# Recognizing a lysine-rich surface on a RusA endonuclease

A surface crowded with lysines poses a double problem. Each side chain ends in a positive charge that is costly to take out of water, yet reaches that charge through a flexible, nonpolar stem. The site studied here, on a Corynebacterium RusA family crossover junction endodeoxyribonuclease, combined such lysines with prolines and exposed loop backbone. All structures and binding effects described here came from prediction rather than measurement.

Target sequence: MTEPPISFFTEGKPAPQGSKNAYKCGNRVLLVEASKKLPAWRTAVKNEASQHIHTPQQGPISLTLTFHLPRPKTLPKKIIHMIKKPDLDKLIRSTCDALTGVAYIDDNQINQITAQKIYTPKGTPPGCHITINRTPEPTRR

Starting antibody Fv: VH: QVQLVQSGAEVKKPGASVKVSCKASGYTFTSDDMVWVRQAPGQGLEWMGDLIPSNGKTFYSENFKGRVTMTRDTSTSTVYMELSSLRSEDTAVYYCAREDYDSDGLDHWGQGTLVTVSS VL: DIQMTQSPSSLSASVGDRVTITCQASQDTENDLSWYQQKPGKAPKLLIYYADDLEDGVPSRFSGSGSGQDYTLTISSLQPEDFATYYCLQNWFYTGTFGQGTKLEIK

Computed backbone of the complex, before any changes:
Amino acid sequence: MTEPPISFFTEGKPAPQGSKNAYKCGNRVLLVEASKKLPAWRTAVKNEASQHIHTPQQGPISLTLTFHLPRPKTLPKKIIHMIKKPDLDKLIRSTCDALTGVAYIDDNQINQITAQKIYTPKGTPPGCHITINRTPEPTRR
Amino acid sequence: QVQLVQSGAEVKKPGASVKVSCKASGYTFTSDDMVWVRQAPGQGLEWMGDLIPSNGKTFYSENFKGRVTMTRDTSTSTVYMELSSLRSEDTAVYYCAREDYDSDGLDHWGQGTLVTVSS
Amino acid sequence: DIQMTQSPSSLSASVGDRVTITCQASQDTENDLSWYQQKPGKAPKLLIYYADDLEDGVPSRFSGSGSGQDYTLTISSLQPEDFATYYCLQNWFYTGTFGQGTKLEIK
Repeated sequence: MTEPPISFFTEGKPAPQGSKNAYKCGNRVLLVEASKKLPAWRTAVKNEASQHIHTPQQGPISLTLTFHLPRPKTLPKKIIHMIKKPDLDKLIRSTCDALTGVAYIDDNQINQITAQKIYTPKGTPPGCHITINRTPEPTRR
Repeated sequence: QVQLVQSGAEVKKPGASVKVSCKASGYTFTSDDMVWVRQAPGQGLEWMGDLIPSNGKTFYSENFKGRVTMTRDTSTSTVYMELSSLRSEDTAVYYCAREDYDSDGLDHWGQGTLVTVSS
Repeated sequence: DIQMTQSPSSLSASVGDRVTITCQASQDTENDLSWYQQKPGKAPKLLIYYADDLEDGVPSRFSGSGSGQDYTLTISSLQPEDFATYYCLQNWFYTGTFGQGTKLEIK
């Protein structure tokens, strides 16, 4: 049975997820300074996804992610490509983690990602356009 | 345009509390955080805390934790900062500043409120 | 709270000079760092955000650079109105942190 793709826009400021997280050290959790930006983004993604997806999908998942990042007013109009921090792979990580338990049960189900980051188009808020579908089966003869 | 107008100067005795107001206008009050920053005479800027106006959540510097309370009234677009158990070292100019959502920069500042703590 | 170490604490320079001011964070701030100018008796003014993005209305002689833990503010050709105190601010974590400030004085 083929499910139709699910697409939505999560408004917010996409935040990168680095490799350094809180971890246990003996009987104590090692206190690491926490960013306020990462939880805000992950909550926005989780909340928006929950409005479109009521049961986590099983099986192979393909994701398409287009991140819209704020454009400085002073940036020359000729500059098209967003090639500054935050790093695209860190944005993918934070967003995929936020979708876990909502769009799919485990992020190991994701076997295909297409992603880009762009400066926010005129009239559009910052955020991420997210498309989720089942990975297409190979064509049979 | 964006304006942040603070309440007037205060003179307090040690052990008292002070509450400074900051009225915002010219933008959607709930779209951006409000930050409080102080500056003692001849000293640098000191970040005190951040308030999220949409839900009232706050984050305070460890230096003020337990003595500072920040609140807001969305119906009047006003943020308040209350500092208790005042000491002479709390004599400073207190600023409110808008943290712009897109840039994370403090792009608009109030005029400052002088709080003098003396016996 | 993370620490921000700003240097130098003061600097004397002449009109036309190129000036650099540095900030070092105790942790990676993901380029969520801004620079401010303050003149006596006035509120600070935002110059640079996200390490190297110029605030609208700020002269192009101001520029920012750096990433991770190390950031630099540069004034390419000093003007009389640039004599002021400069501050960096990291705003990546729940609690922000200013650098100690750099007073830029006329020589």

The prefixes H: and L: mark the antibody's heavy and light chains, each numbered sequentially, and target residues carry no prefix. In the starting model, acidic antibody residues paired with K13, K36, K37, K84 and K90, while aromatic residues of CDR-L3 lay along A34 to K37. At each step a script made substitutions in the parent sequence, meaning the best design up to that point.

## 1. L:L54Y

The L:L54Y variant's affinity was estimated to be higher than that of the parent sequence. In CDR-L2, tyrosine kept both the backbone hydrogen bond and the packing that leucine had made with T74, while L:D56 lost contact with K73. These contacts did not explain the gain. The substitution was carried forward.

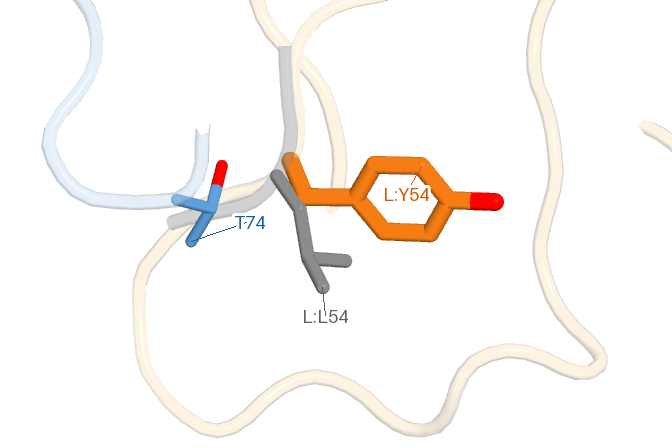
L:L54Y beside T74, with the old side chain in gray, the new one in orange and the target in blue. Only one of the repeated predictions is pictured each time, with dashes for its possible hydrogen bonds; the text counts only contacts that most of the models share.

## 2. L:D53W and L:Y94I

The predicted verdict on L:D53W with L:Y94I was much worse. In CDR-L2, tryptophan spread across P72, L75, K84 and Y119 but gave up the aspartate's salt bridge to K84. In CDR-L3, isoleucine kept the backbone hydrogen bond to A34 but lost contact with S35. Added nonpolar surface may have been poor payment for a charge pair, although either substitution could have been responsible. Neither was kept.

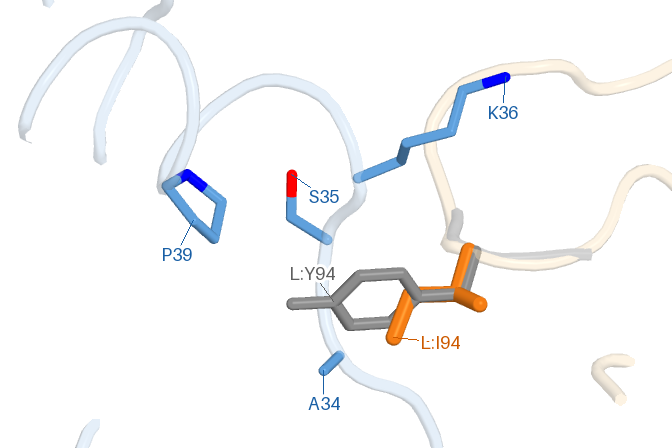
L:Y94I with A34, S35, K36 and P39.

## 3. L:Y49M and L:Y50L

Together, L:Y49M and L:Y50L gave a far looser predicted binder, and were discarded. Framework residue L:Y49 had only grazed P72 and K73, whereas L:Y50 in CDR-L2 had hydrogen-bonded to K13. The variant could not be placed reliably on the target, so its contacts were unknown. Losing the rings and their hydroxyls may have unsettled this part of the interface.

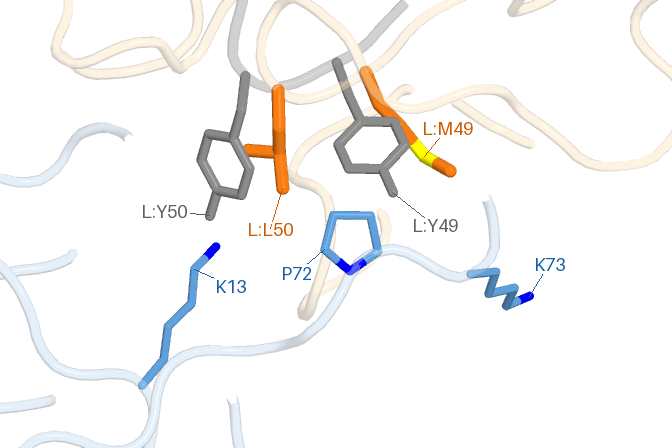
L:Y49M and L:Y50L with K13, P72 and K73.

## 4. L:N31D and L:F93H

The variant with L:N31D and L:F93H showed better predicted binding. In CDR-L1, aspartate rested against K85 as asparagine had, adding a complementary charge without forming a salt bridge. In CDR-L3, histidine exchanged phenylalanine's packing against E33 and A34 for a hydrogen bond to the A34 backbone.

Elsewhere, L:D32 and L:N91 engaged K37, and the L:Y50 backbone bonded to K84. The salt bridges from H:D33 to K36 and from H:E99 to K37 disappeared, as did the backbone bond between L:Y94 and A34. The credit could not be divided, and both substitutions were carried forward.

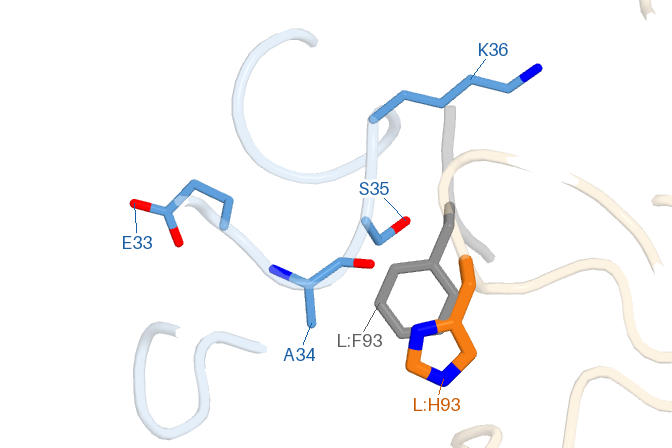
L:F93H with E33, A34, S35 and K36.

## 5. L:Y94R

The estimated affinity of L:Y94R was close to that of the parent sequence. Tyrosine had covered A34, S35 and K36, while arginine touched only K36, which also lost contact with H:F59. New bonds to K36 from H:E99 and L:N91 may have compensated. Tyrosine was retained.

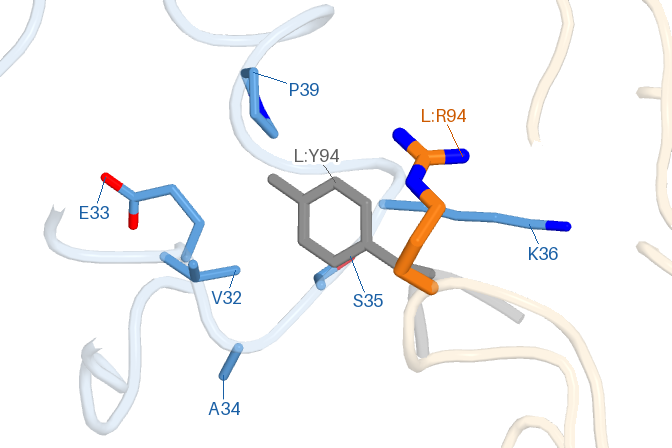
L:Y94R with V32 through K36 and P39.

## 6. L:W92E and L:G96V

In a word, the prediction for L:W92E with L:G96V was worse. In CDR-L3, glutamate hydrogen-bonded to S35 and the K36 backbone but lost the indole's packing against P16, S35 and K37. Valine, replacing a glycine with no lasting contact, merely brushed K36. Even new H:E99 salt bridges to K36 and K37 did not rescue the pair, suggesting that the ring mattered, though valine might also have strained the loop. Both were dropped.

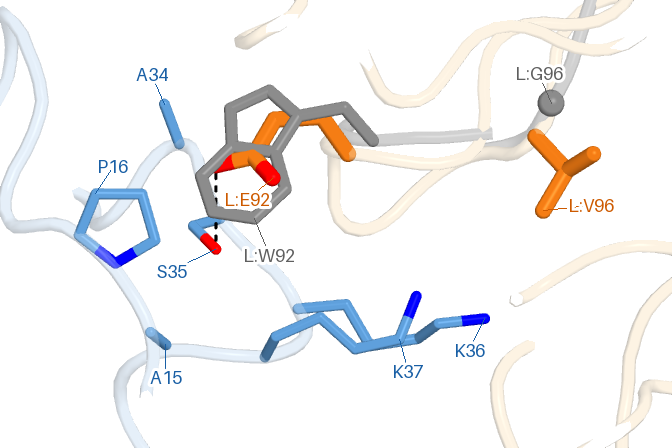
L:W92E and L:G96V with A15, P16 and A34 through K37.

## 7. L:D31T and L:Y94L

Combining L:D31T with L:Y94L produced a looser predicted binder. Threonine still touched K85 but carried no charge. Leucine restored the backbone bond to A34, yet packed only against K36, and L:Y50 lost its bond to K84. Since L:Y94R had tolerated similarly reduced packing, position 31 was a plausible but unproven source of the loss. The parent sequence stood.

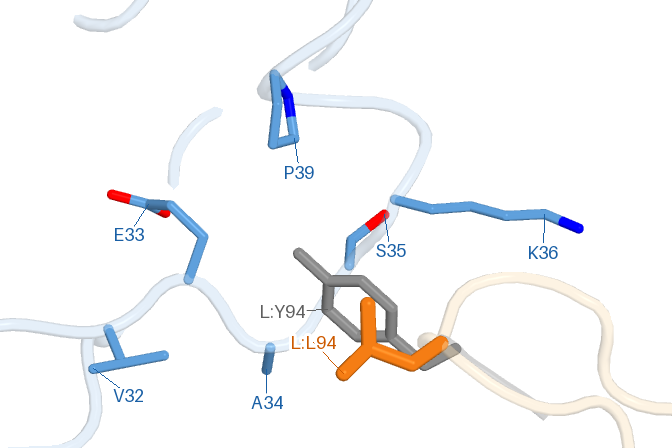
L:Y94L with V32 through K36 and P39.

## 8. H:D104Y

The H:D104Y variant showed much poorer predicted binding and was rejected. This CDR-H3 aspartate had formed salt bridges with both K13 and K37. Tyrosine lay against the same lysines but could not balance their charge, and backbone bonds from H:Y101 to K13 and from L:Y50 to K84 also disappeared. The position appeared to need a carboxylate more than added surface.

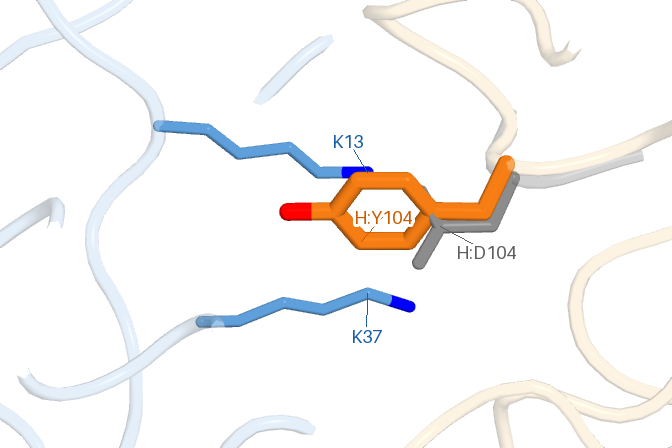
H:D104Y with K13 and K37.

## 9. L:D31Q

The affinity of L:D31Q was estimated to be far below that of the parent sequence. Glutamine still met K85, but L:E30 lost contact with P16 and L:H93 lost its bond to A34. A longer, neutral side chain may have weakened the attraction to nearby lysines and shifted neighbouring loops. Aspartate stayed.

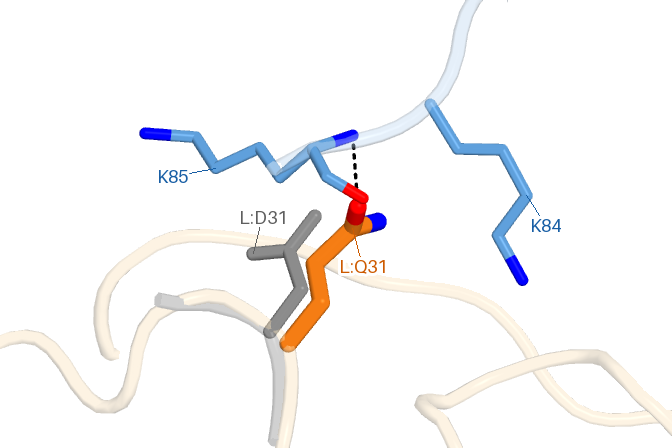
L:D31Q with K84 and K85.

## 10. H:F59I and L:D32R

For H:F59I with L:D32R, the forecast was much worse. Isoleucine preserved the CDR-H2 contact with K36. In CDR-L1, arginine abolished the salt bridge to K37 and brought a positive charge near K13, while backbone bonds from L:N91 to K37 and from L:Y50 to K84 were lost. Charge reversal was the likelier cause, though it was not tested alone. Neither substitution was kept.

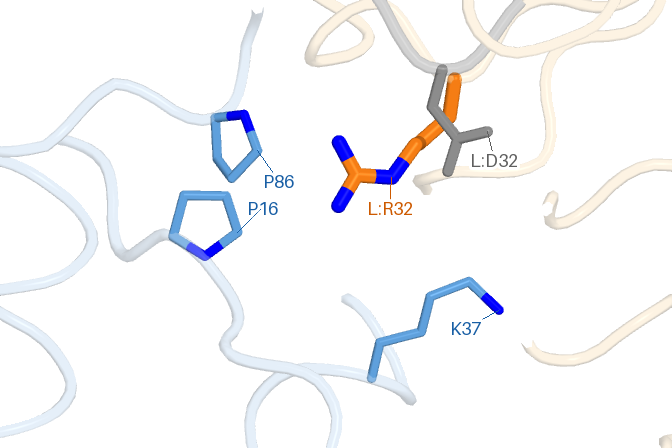
L:D32R with P16, K37 and P86.

## 11. H:Y101P and L:D31G

The pairing of H:Y101P and L:D31G was modelled as a far weaker binder and set aside. In CDR-H3, tyrosine had packed against K13 and formed hydrogen bonds involving both backbones. Proline, which lacks an amide hydrogen and a hydroxyl, kept only a glancing contact. Glycine likewise scarcely reached K85. Either loss could have accounted for the decline.

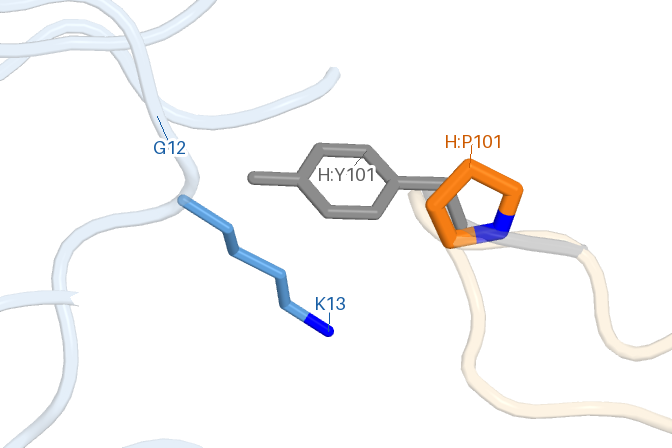
H:Y101P with G12 and K13.

## 12. L:E55I

The L:E55I variant showed poorer predicted binding and was not adopted. Both side chains made only marginal contact with T74 from CDR-L2, and H:D33 even regained its salt bridge to K36. Direct contacts did not explain the result, although removing negative charge may have weakened longer-range attraction.

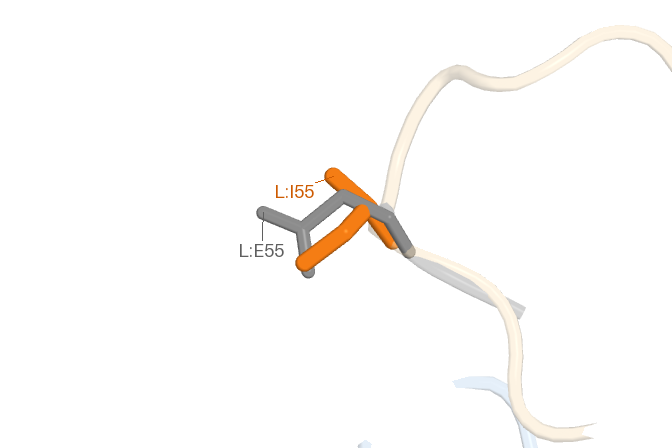
Close-up of L:E55I, with no target residue near enough to be drawn.

## 13. H:E99T

The estimated affinity of H:E99T was about that of the parent sequence. This CDR-H3 glutamate had by then only skimmed K37, and threonine made no lasting contact. H:D104 lost its bridge to K13 without evident cost, a caution against reading too much into any single modelled bond. Glutamate was retained.

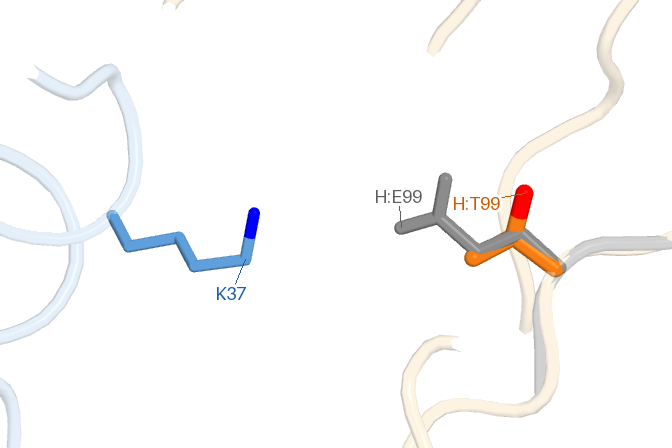
H:E99T with K37.

## 14. H:D33N and L:T95Q

The predicted verdict on H:D33N with L:T95Q was better. The CDR-H1 aspartate had been only marginally in touch with K36, and asparagine made no steady contact. Neither threonine nor glutamine at the CDR-L3 position engaged the target. The contacts left the gain unexplained, and both substitutions were carried forward.

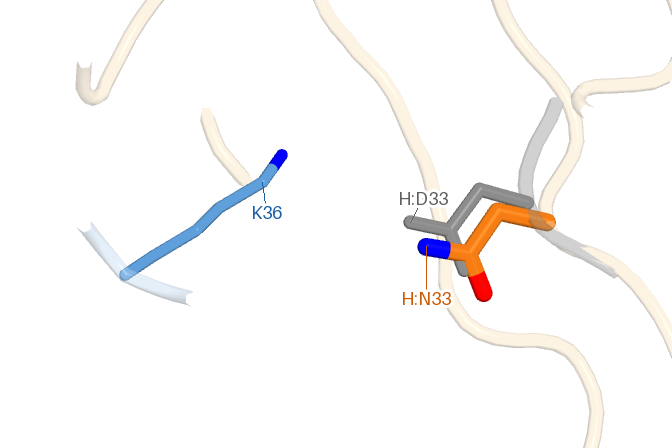
H:D33N with K36.

## 15. H:S103G

H:S103G gave a binder predicted to be about as tight as the parent sequence. Serine and glycine alike sat at the fringe of K13 in CDR-H3. L:N91 switched from K37 to K36, while H:E99 gained a bridge to K37 and L:W92 a backbone bond to K36. The rearrangement brought no apparent net benefit, and serine stayed.

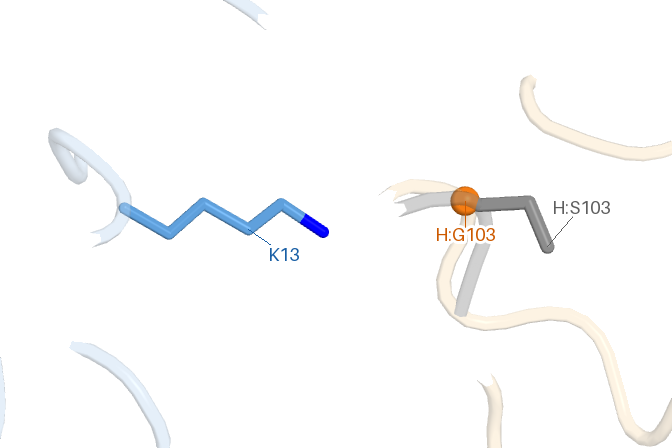
H:S103G with K13.

## 16. L:W92T

The L:W92T variant showed weaker predicted binding and was rejected. Threonine kept the backbone bond to S35 but lost the packing against P16, S35 and K37, and L:Y94 also lost contact with S35. Together with step 6, this suggested that the broad indole was valuable for covering the proline ring and the lysine stem.

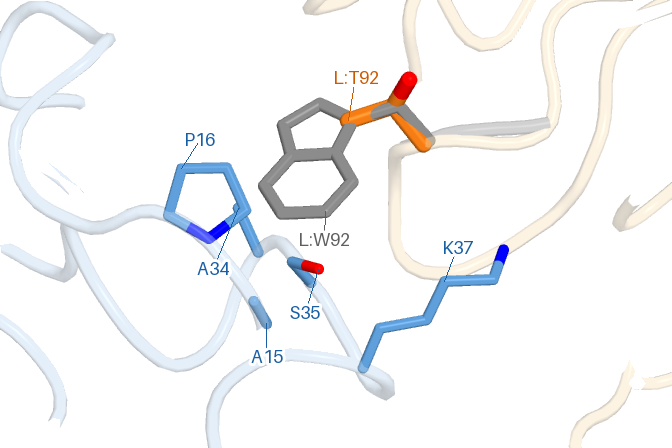
L:W92T with A15, P16, A34, S35 and K37.

## 17. H:Y101I and L:N91Q

With H:Y101I and L:N91Q, affinity was estimated to be lower than that of the parent sequence. Isoleucine kept its own backbone bond to K13 but lost tyrosine's packing and its bond to the K13 backbone. In CDR-L3, glutamine lost the backbone bond to K37, and the L:D32 salt bridge to that lysine also disappeared, although H:E99 gained one. Either substitution could have been at fault, and neither was kept.

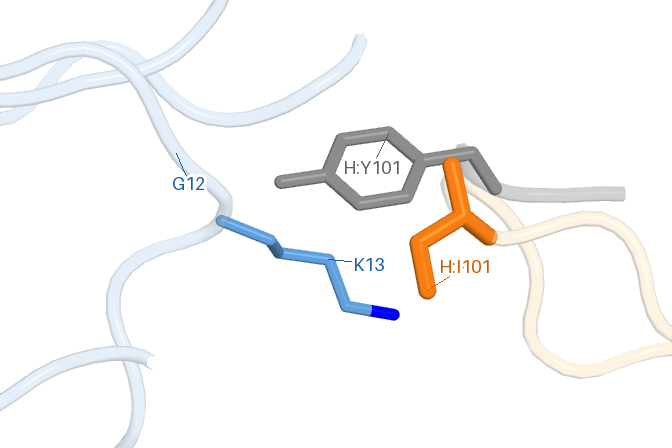
H:Y101I with G12 and K13.

## The resulting design

The best design, reached at step 14, carried L:L54Y, L:N31D, L:F93H, H:D33N and L:T95Q. It was predicted to bind far better than the starting antibody, with a confidently modelled interface.

Final sequence: VH: QVQLVQSGAEVKKPGASVKVSCKASGYTFTSDNMVWVRQAPGQGLEWMGDLIPSNGKTFYSENFKGRVTMTRDTSTSTVYMELSSLRSEDTAVYYCAREDYDSDGLDHWGQGTLVTVSS VL: DIQMTQSPSSLSASVGDRVTITCQASQDTEDDLSWYQQKPGKAPKLLIYYADDYEDGVPSRFSGSGSGQDYTLTISSLQPEDFATYYCLQNWHYQGTFGQGTKLEIK

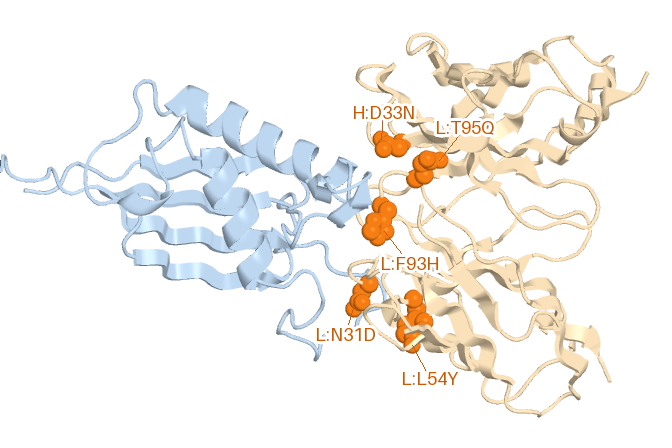
The final complex, with the target in pale blue, the antibody in pale orange and side chains that differ from the start as orange spheres.

## What the target asked of a binder

The predictions favored well-placed carboxylates, most clearly H:D104 between K13 and K37, and the short, acidic L:D31 beside K85. L:D32 at K37 and L:D53 at K84 also appeared useful, though each was replaced only alongside another substitution. H:D50 at K36, L:D52 at K84 and L:E30 at K90 completed the modelled salt bridges but were never varied.

Among these charges, the predictions favored aromatic side chains, especially L:W92 over P16, S35 and K37. Paired substitutions also pointed to tyrosines at H:101 and L:50 against K13. Tyrosine was preferred to leucine at L:54, and histidine at L:93 offered a hydrogen bond to the exposed A34 backbone.

The changes to avoid, by these predictions, were trading a lysine-bound aspartate for a bulky or basic residue, shrinking the aromatics at P16 and K13, and making L:E55 nonpolar. Charge alone was not a sufficient guide, since L:94 tolerated arginine, H:99 tolerated threonine, and H:33 lost its acid in an improved design. Where a charge sat appeared to matter more than the total.